# Nanobody mutations at an acylphosphatase surface

The target is an acylphosphatase from a Candidatus Woesearchaeota archaeon.

Target sequence: MKTEKTVKILVKGKVQGVFFRANVRKKALELGLVGYAKNLENGDVEVVAQGGGAAILALEDFIRSSPGASAVEEMSRMEHAGAFSSFDAY

Starting nanobody, numbered sequentially along the chain: QVQLQESGGGLVQAGGSLRLSCAASGNPRANGVLGWYRQAPGKEREFVAAILPKDDTDYADSVKGRFTISRDNAKNTVYLQMNSLKPEDTAVYYCASVADDYWGQGTQVTVSS

Backbone model:
């Protein structure tokens, strides 16, 4: 059964300038997700992930673990829409 | 269609151990990412552990050092060895084919104090 979902995750904390987007992209690709991780002007990172629910849950846990030198303080998730063919970092 | 069957759940005292099994059958997909997830009453389902191609493993922080995921490719079976169990580990544990987003029916793990 195919159950594709798209979520947007807003990530707050020490998440820019610490390779956070690159770590998220690498993990997302390992999980078979498409979407992007994008630095926002306010210092947050916007992560959009599209794929299976199991893969999205694994990515969210990875982000919550503060990968690398990052320090994730808050995450919020919302339903999102879009069409993606890769996982990019901006 | 991939079929996943969990087993090995049960009641255990805090500090104890359990080993969960997830047998995969049917038409499995080639990418081979299998994972364990859990859901406690009143909580959202959460990631526990995954085994990736080349047997790389990922763990949630709350289980690192206590749980070990492993795979027996000859049997198409993934295991979750759970040691030093805590009451907070009480949940229904689900096996999932991460790439296909297909889930087993779950097995109950109850850790009493």
């Amino acid at each position: 059964m195919k159950t594709e979902k798209t979520v947007k995750i807003l990530v707050k904390g020490k998440v820019q300038g610490v390779f956070f987007r690159a770590n998220v992209r690498k993990k997302a690709l390992e999980l078979g997700l498409v979407g992007y991780a994008k630095n926002l002007e306010n210092g947050d990172v916007e992560v959009v992930a599209q794929g299976g629910g199991a893969a999205i849950l694994a990515l969210e846990d990875f982000i919550r673990s503060s990968p690398g030198a990052s320090a994730v303080e808050e995450m919020s998730r919302m339903e999102h829409a879009g069409a993606f063919s890769s996982f990019d970092a901006y | 269609q991939v079929q996943l069957q969990e087993s090995g759940g049960g009641l255990v005292q805090a500090g104890g151990s359990l080993r969960l099994s997830c047998a995969a059958s049917g038409n499995p997909r080639a990418n081979g990412v299998l994972g364990w997830y859990r859901q406690a009453p009143g909580k959202e389902r959460e990631f526990v552990a995954a085994i990736l191609p080349k047997d790389d493993t990922d763990y949630a922080d709350s289980v690192k050092g206590r749980f070990t995921i492993s795979r027996d490719n000859a049997k198409n079976t993934v295991y979750l060895q759970m040691n030093s169990l805590k009451p907070e580990d009480t949940a229904v544990y689900y096996c999932a084919s991460v790439a296909d987003d297909y889930w087993g029916q779950g097995t109950q793990v109850t850790v009493s104090s």

All structures and binding outcomes here are computed by a model, and none has been measured.

## The three CDR loops

The first design combines L52D in CDR2 with A96V and D101K in CDR3. The binder's L52 grazes target K27 and E30, and its A96 grazes target A54. Its D101 rests on target G52 and hydrogen-bonds to the backbone of G53 and A54. The result is a large predicted loss, with no reliable pose. Lysine probably cannot replace the aspartate's backbone bonds, although any of the mutations could contribute.

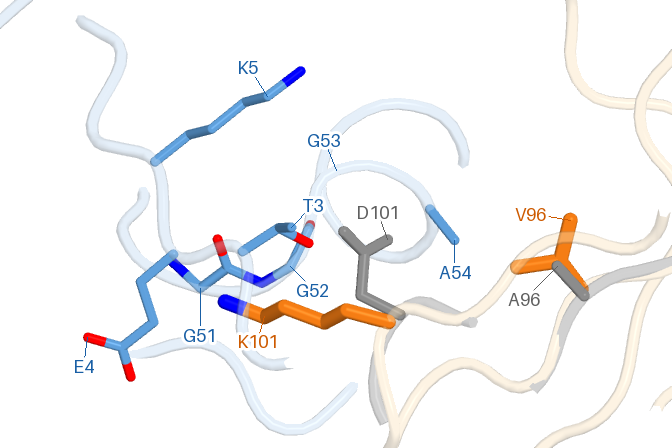
D101K and A96V overlaid on the starting pose near target G52, G53 and A54, with old side chains gray, new ones orange and target residues blue. In every panel, a dashed line is a polar contact in that particular model; a bond that most other predictions lack is treated as absent in the text.

G32N alters a CDR1 glycine that has no lasting contact with the target. The design is predicted to bind worse, and its placement is uncertain. Contacts do not explain this, but the loop may need glycine's flexibility.

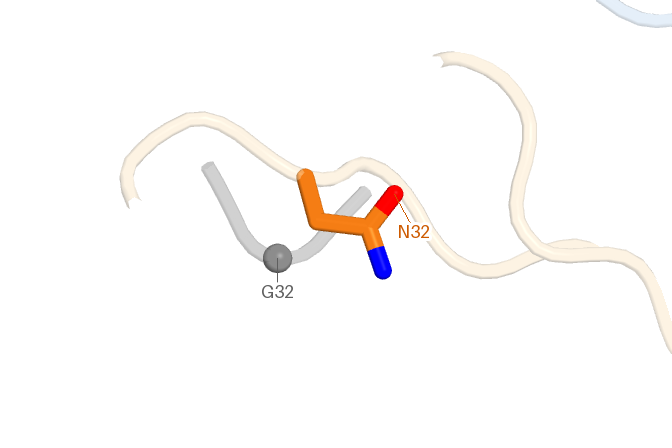
The binder's G32N, with no target residue close enough to draw.

D100K reverses the charge of a CDR3 residue that also lacks a steady partner. It is computed to be unfavorable and gives no dependable pose, for reasons the contacts leave open.

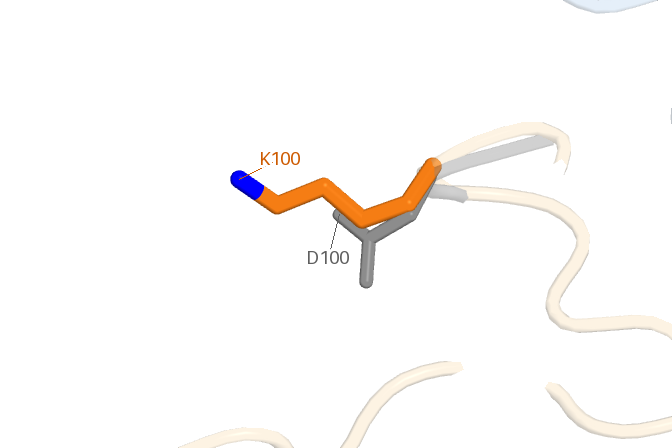
D100K overlaid on the starting pose, with no target residue in range.

L52F enlarges the leucine that grazes target K27 and E30. This is predicted to improve binding, and the design becomes the parent sequence. The ring lies against target E30 and L31, while binder Y102 gains a contact with target K2. Phenylalanine plausibly reaches nonpolar surface that leucine cannot cover.

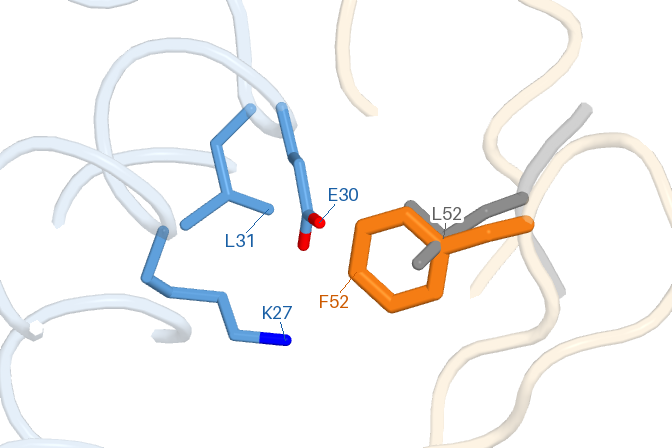
L52F beside target K27, E30 and L31.

## CDR3 and the start of a target helix

V98A, D101Y and Y102F are introduced together. In the parent sequence, V98 sits against target A54 and A55, D101 bonds to the neighboring backbone, and Y102 touches target K2. Binding is predicted to be far worse, and the model finds no convincing complex. Reduced nonpolar contact at 98 and the missing carboxylate at 101 are both plausible causes.

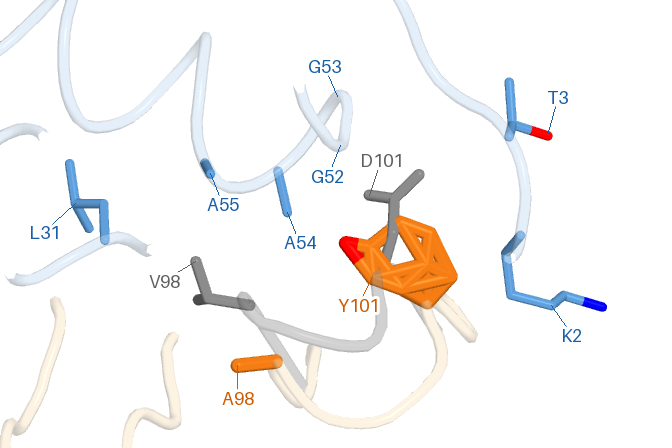
D101Y and V98A overlaid on the parent's pose near target G52, G53, A54 and A55.

D100K is next made in the L52F background, where the aspartate brushes target K2. The predicted loss is large, and the pose is unresolved. Repulsion between the lysines is conceivable, but would not readily explain the earlier loss, when this position had no steady partner.

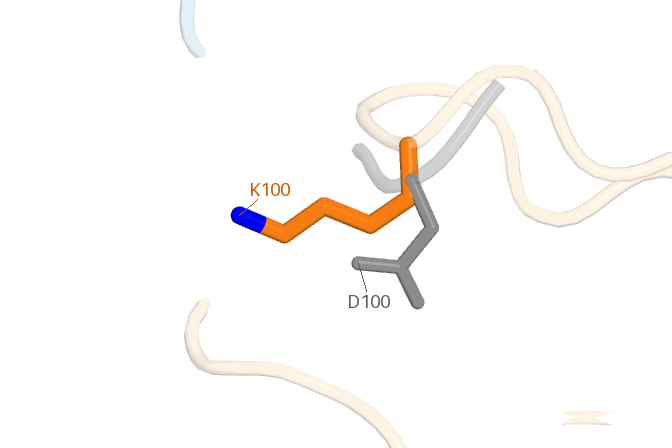
D100K, with no target residue near enough to show.

The following design carries V98E, D101E and Y102F, again changing the residues that meet target A54 and A55, the G53–A54 backbone, and K2. It is computed to be strongly unfavorable, without a trustworthy pose. A charge at 98 would suit the target's alanines poorly, and the longer acid at 101 may overshoot the backbone it must meet.

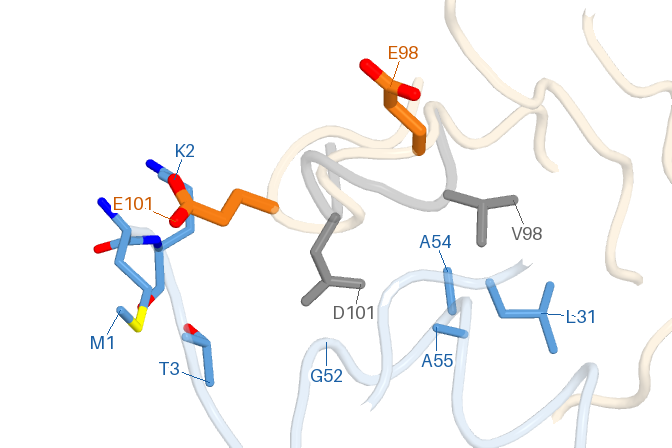
D101E and V98E overlaid on the parent's pose near target G52, A54 and A55.

## The surface around target L31 and F62

R29D, D58F and D100K are combined. The binder's R29 has no steady contact, its D58 forms a salt bridge with target K27, and its D100 brushes target K2. The design is predicted to bind better, so all three mutations enter the parent sequence. Binder F58 settles against target A58 and F62, D29 and K100 have no stable partners, and Y102 leaves target K2. Since D100K alone gives predicted losses, aromatic packing at 58 is an attractive explanation, but no design separates it from R29D or from an effect of the combination.

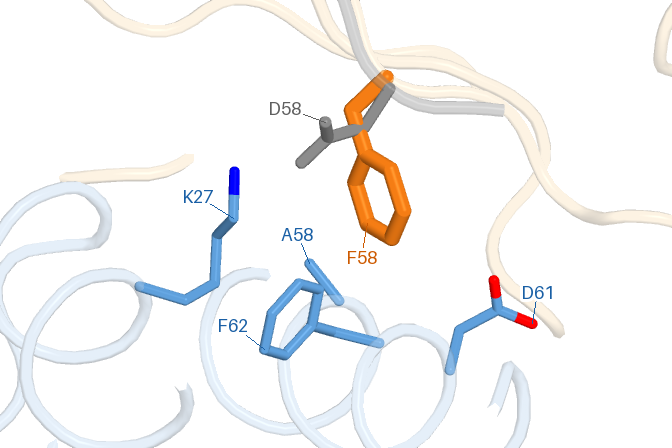
The binder's D58F among target K27, A58, D61 and F62.

F52Q puts a polar amide in place of the ring lying on target E30 and L31. It is predicted to impair binding. Glutamine touches and hydrogen-bonds to E30 but does not reach L31, and binder F58 loses target F62. The new bond apparently fails to make up for the lost nonpolar packing.

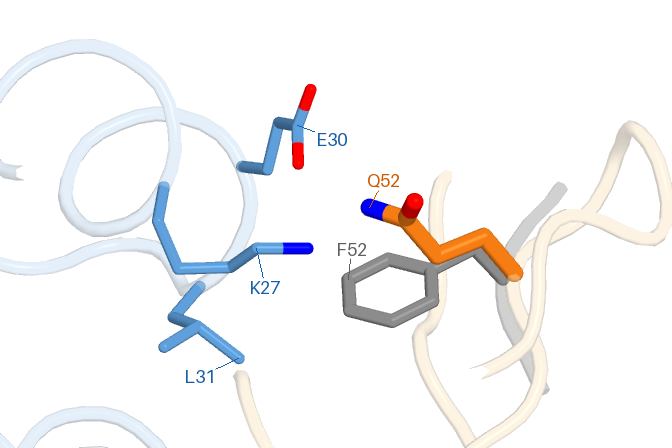
F52Q beside target K27, E30 and L31.

A99K lengthens a CDR3 residue that only skims target L31. A predicted gain follows, and the mutation joins the parent sequence. The lysine lies along target L31 and G32 without forming a salt bridge, which suggests that its long hydrocarbon stem supplies useful contact.

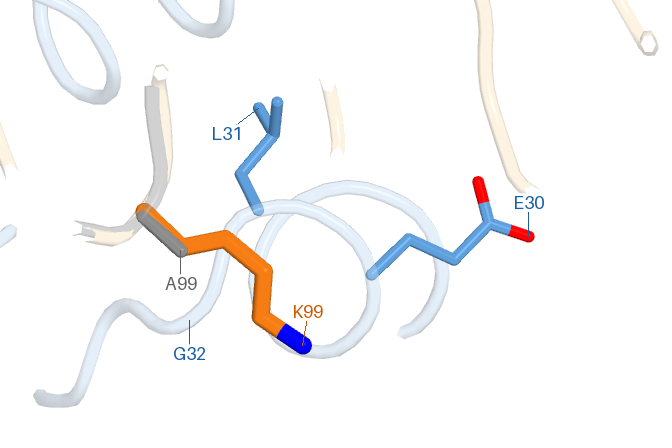
A99K beside target E30, L31 and G32.

## Side chains across the CDR2 and CDR3 contacts

F52V, F58I and V98A each shrink a nonpolar residue. Binder F52 covers target E30 and L31, F58 now meets target D61 and F62, and V98 covers target A54 and A55. The design is predicted to bind far worse and has no credible pose. Packing is probably thinned at several sites, in unknown proportions.

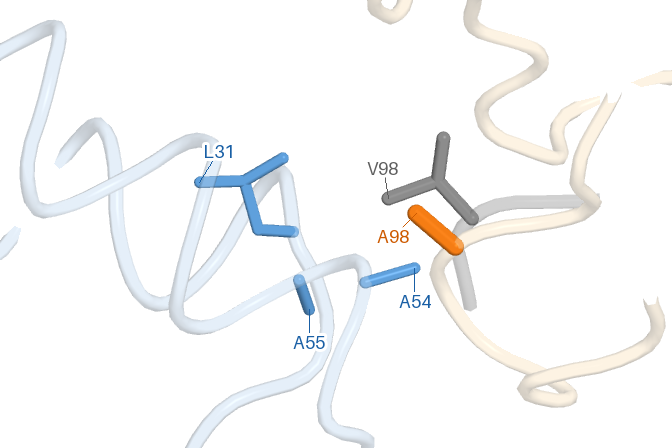
V98A near target L31, A54 and A55.

V33L, K54N and V98I come next. Binder V33 lightly touches target E30, binder K54 has no steady partner, and V98 meets target A54 and A55. Predicted binding is essentially unchanged, and the parent sequence is kept. L33 reaches target L31, I98 retains both alanines, and N54 remains free. Binder F58 gains target A58, but F52 loses L31, so contacts seem to be redistributed with no net benefit.

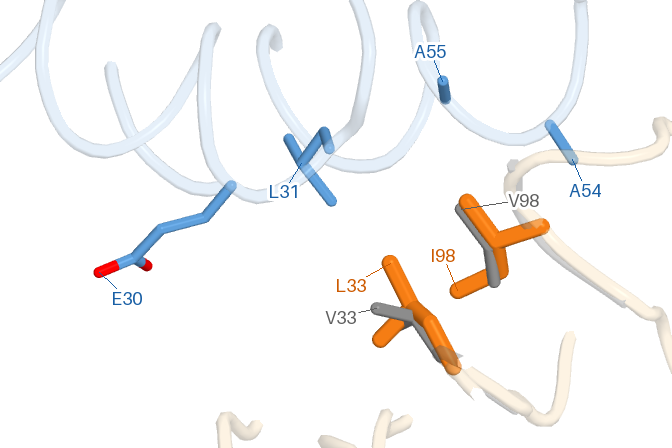
V98I and V33L near target E30, L31, A54 and A55.

A96Y, V98I and D101V alter the binder residues that respectively graze target A54, cover A54 and A55, and bond to the G53–A54 backbone. This set is predicted to impair binding severely, and no reliable complex emerges. V98I is tolerated in the preceding design, so suspicion falls on tyrosine's bulk at 96 and on the valine side chain's inability to hydrogen-bond at 101.

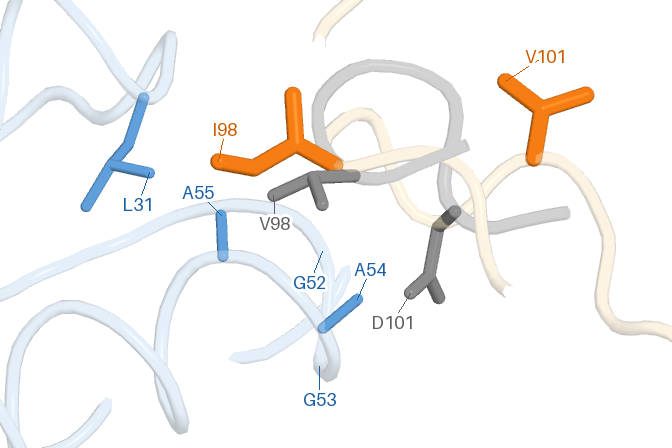
V98I and D101V overlaid on the parent's pose near target G52, G53, A54 and A55.

F52L, D55G and K99G replace the ring on target E30 and L31, an aspartate with no steady contact, and the lysine on target L31 and G32. The combination is computed to be unfavorable. L52 keeps only E30 and neither glycine engages the target, although binder F58 picks up target A58. Uncovering L31 from both loops is a likely cause, consistent with the single mutations at 52 and 99.

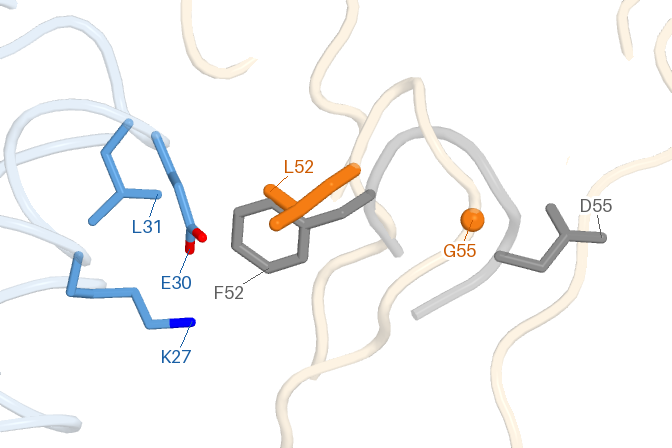
F52L and D55G near target K27, E30 and L31.

F52D, made alone, exchanges the ring on target E30 and L31 for a short acid. The design is predicted to bind worse. Aspartate holds no steady contact, probably because it offers little nonpolar surface and shares the charge of E30.

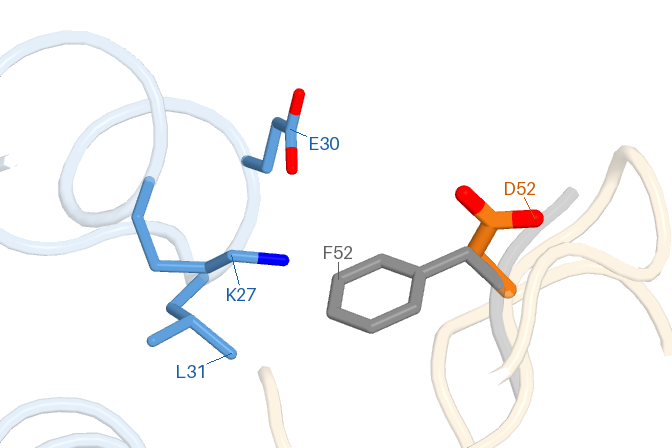
F52D near target K27, E30 and L31.

A96E replaces the small binder residue that just reaches target A54. It brings a large predicted loss, leaving the pose undetermined. Together with the designs containing valine or tyrosine here, this suggests that the position has little spare room, and burying a charge may add to the cost.

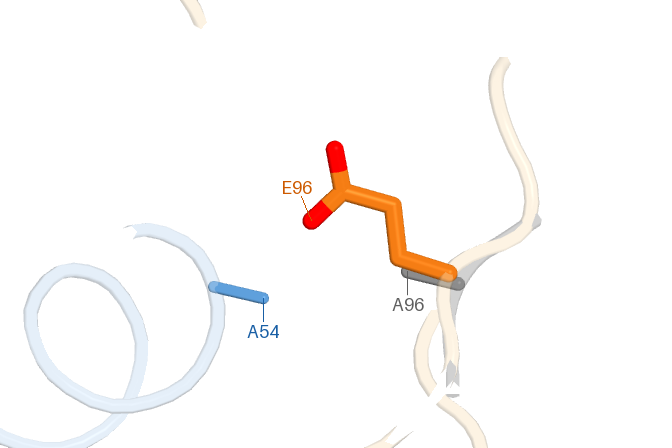
A96E overlaid on the parent's pose beside target A54.

F52H, F58I and K99R change the binder's contacts with target E30 and L31, D61 and F62, and L31 and G32, respectively. The design is computed to be highly unfavorable and cannot be placed with confidence. Histidine is more polar than phenylalanine, isoleucine lacks a flat ring, and arginine has a bulkier tip than lysine, but their effects cannot be separated.

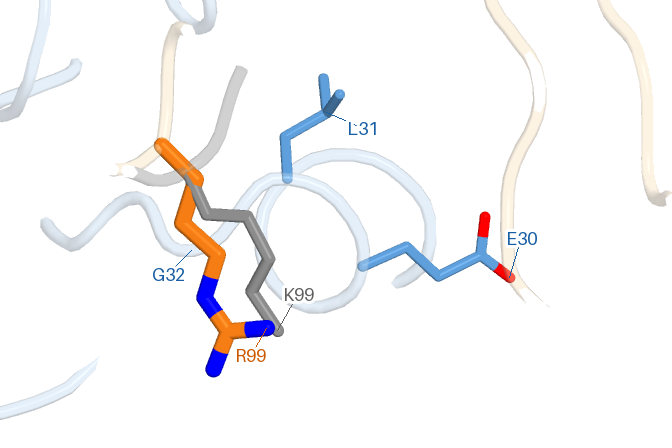
K99R overlaid on the parent's pose near target E30, L31 and G32.

## The interface as a whole

The best design carries R29D, L52F, D58F, A99K and D100K. It is predicted to bind far better than the starting nanobody, and its modelled interface is confident.

Final sequence: QVQLQESGGGLVQAGGSLRLSCAASGNPDANGVLGWYRQAPGKEREFVAAIFPKDDTFYADSVKGRFTISRDNAKNTVYLQMNSLKPEDTAVYYCASVKKDYWGQGTQVTVSS

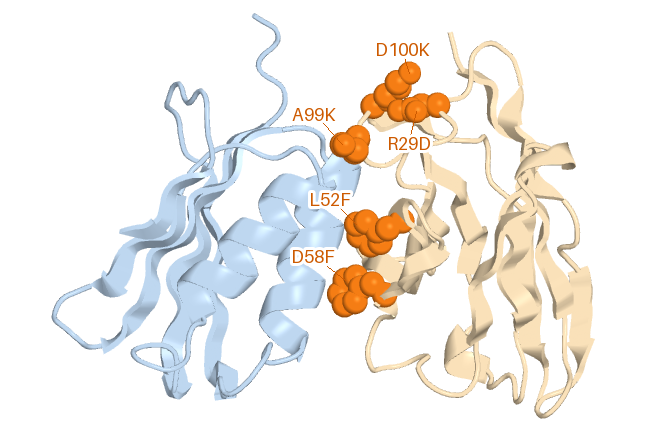
The whole final complex, with the target pale blue, the binder pale orange and side chains that differ from the start as orange spheres.

The modelled interface centers on target A54, at the start of a helix. Framework residues Y37 and W103 press against it, with Y37 also bonding to its backbone and touching target L57, while binder F47 covers target A58 and D61. These framework positions are never varied, so their tolerance is unknown.

In CDR3, the predictions favor alanine at 96, valine or possibly isoleucine at 98, and aspartate at 101 to meet the target's G53–A54 backbone. Every design that replaces D101 has a large predicted loss, though always alongside other mutations. Around target L31, the predictions favor phenylalanine at 52 and lysine at 99, the two substitutions that give predicted gains on their own. Phenylalanine at 58, against target D61 and F62, is supported less directly.

The predictions argue against smaller or polar residues at 52, added bulk or charge at 96, and asparagine in place of the binder's G32. D100K is disfavored alone and appears in a predicted gain only with R29D and D58F. Overall, they favor a binder that preserves the close backbone fit at target A54 and extends nonpolar contact over L31 and F62.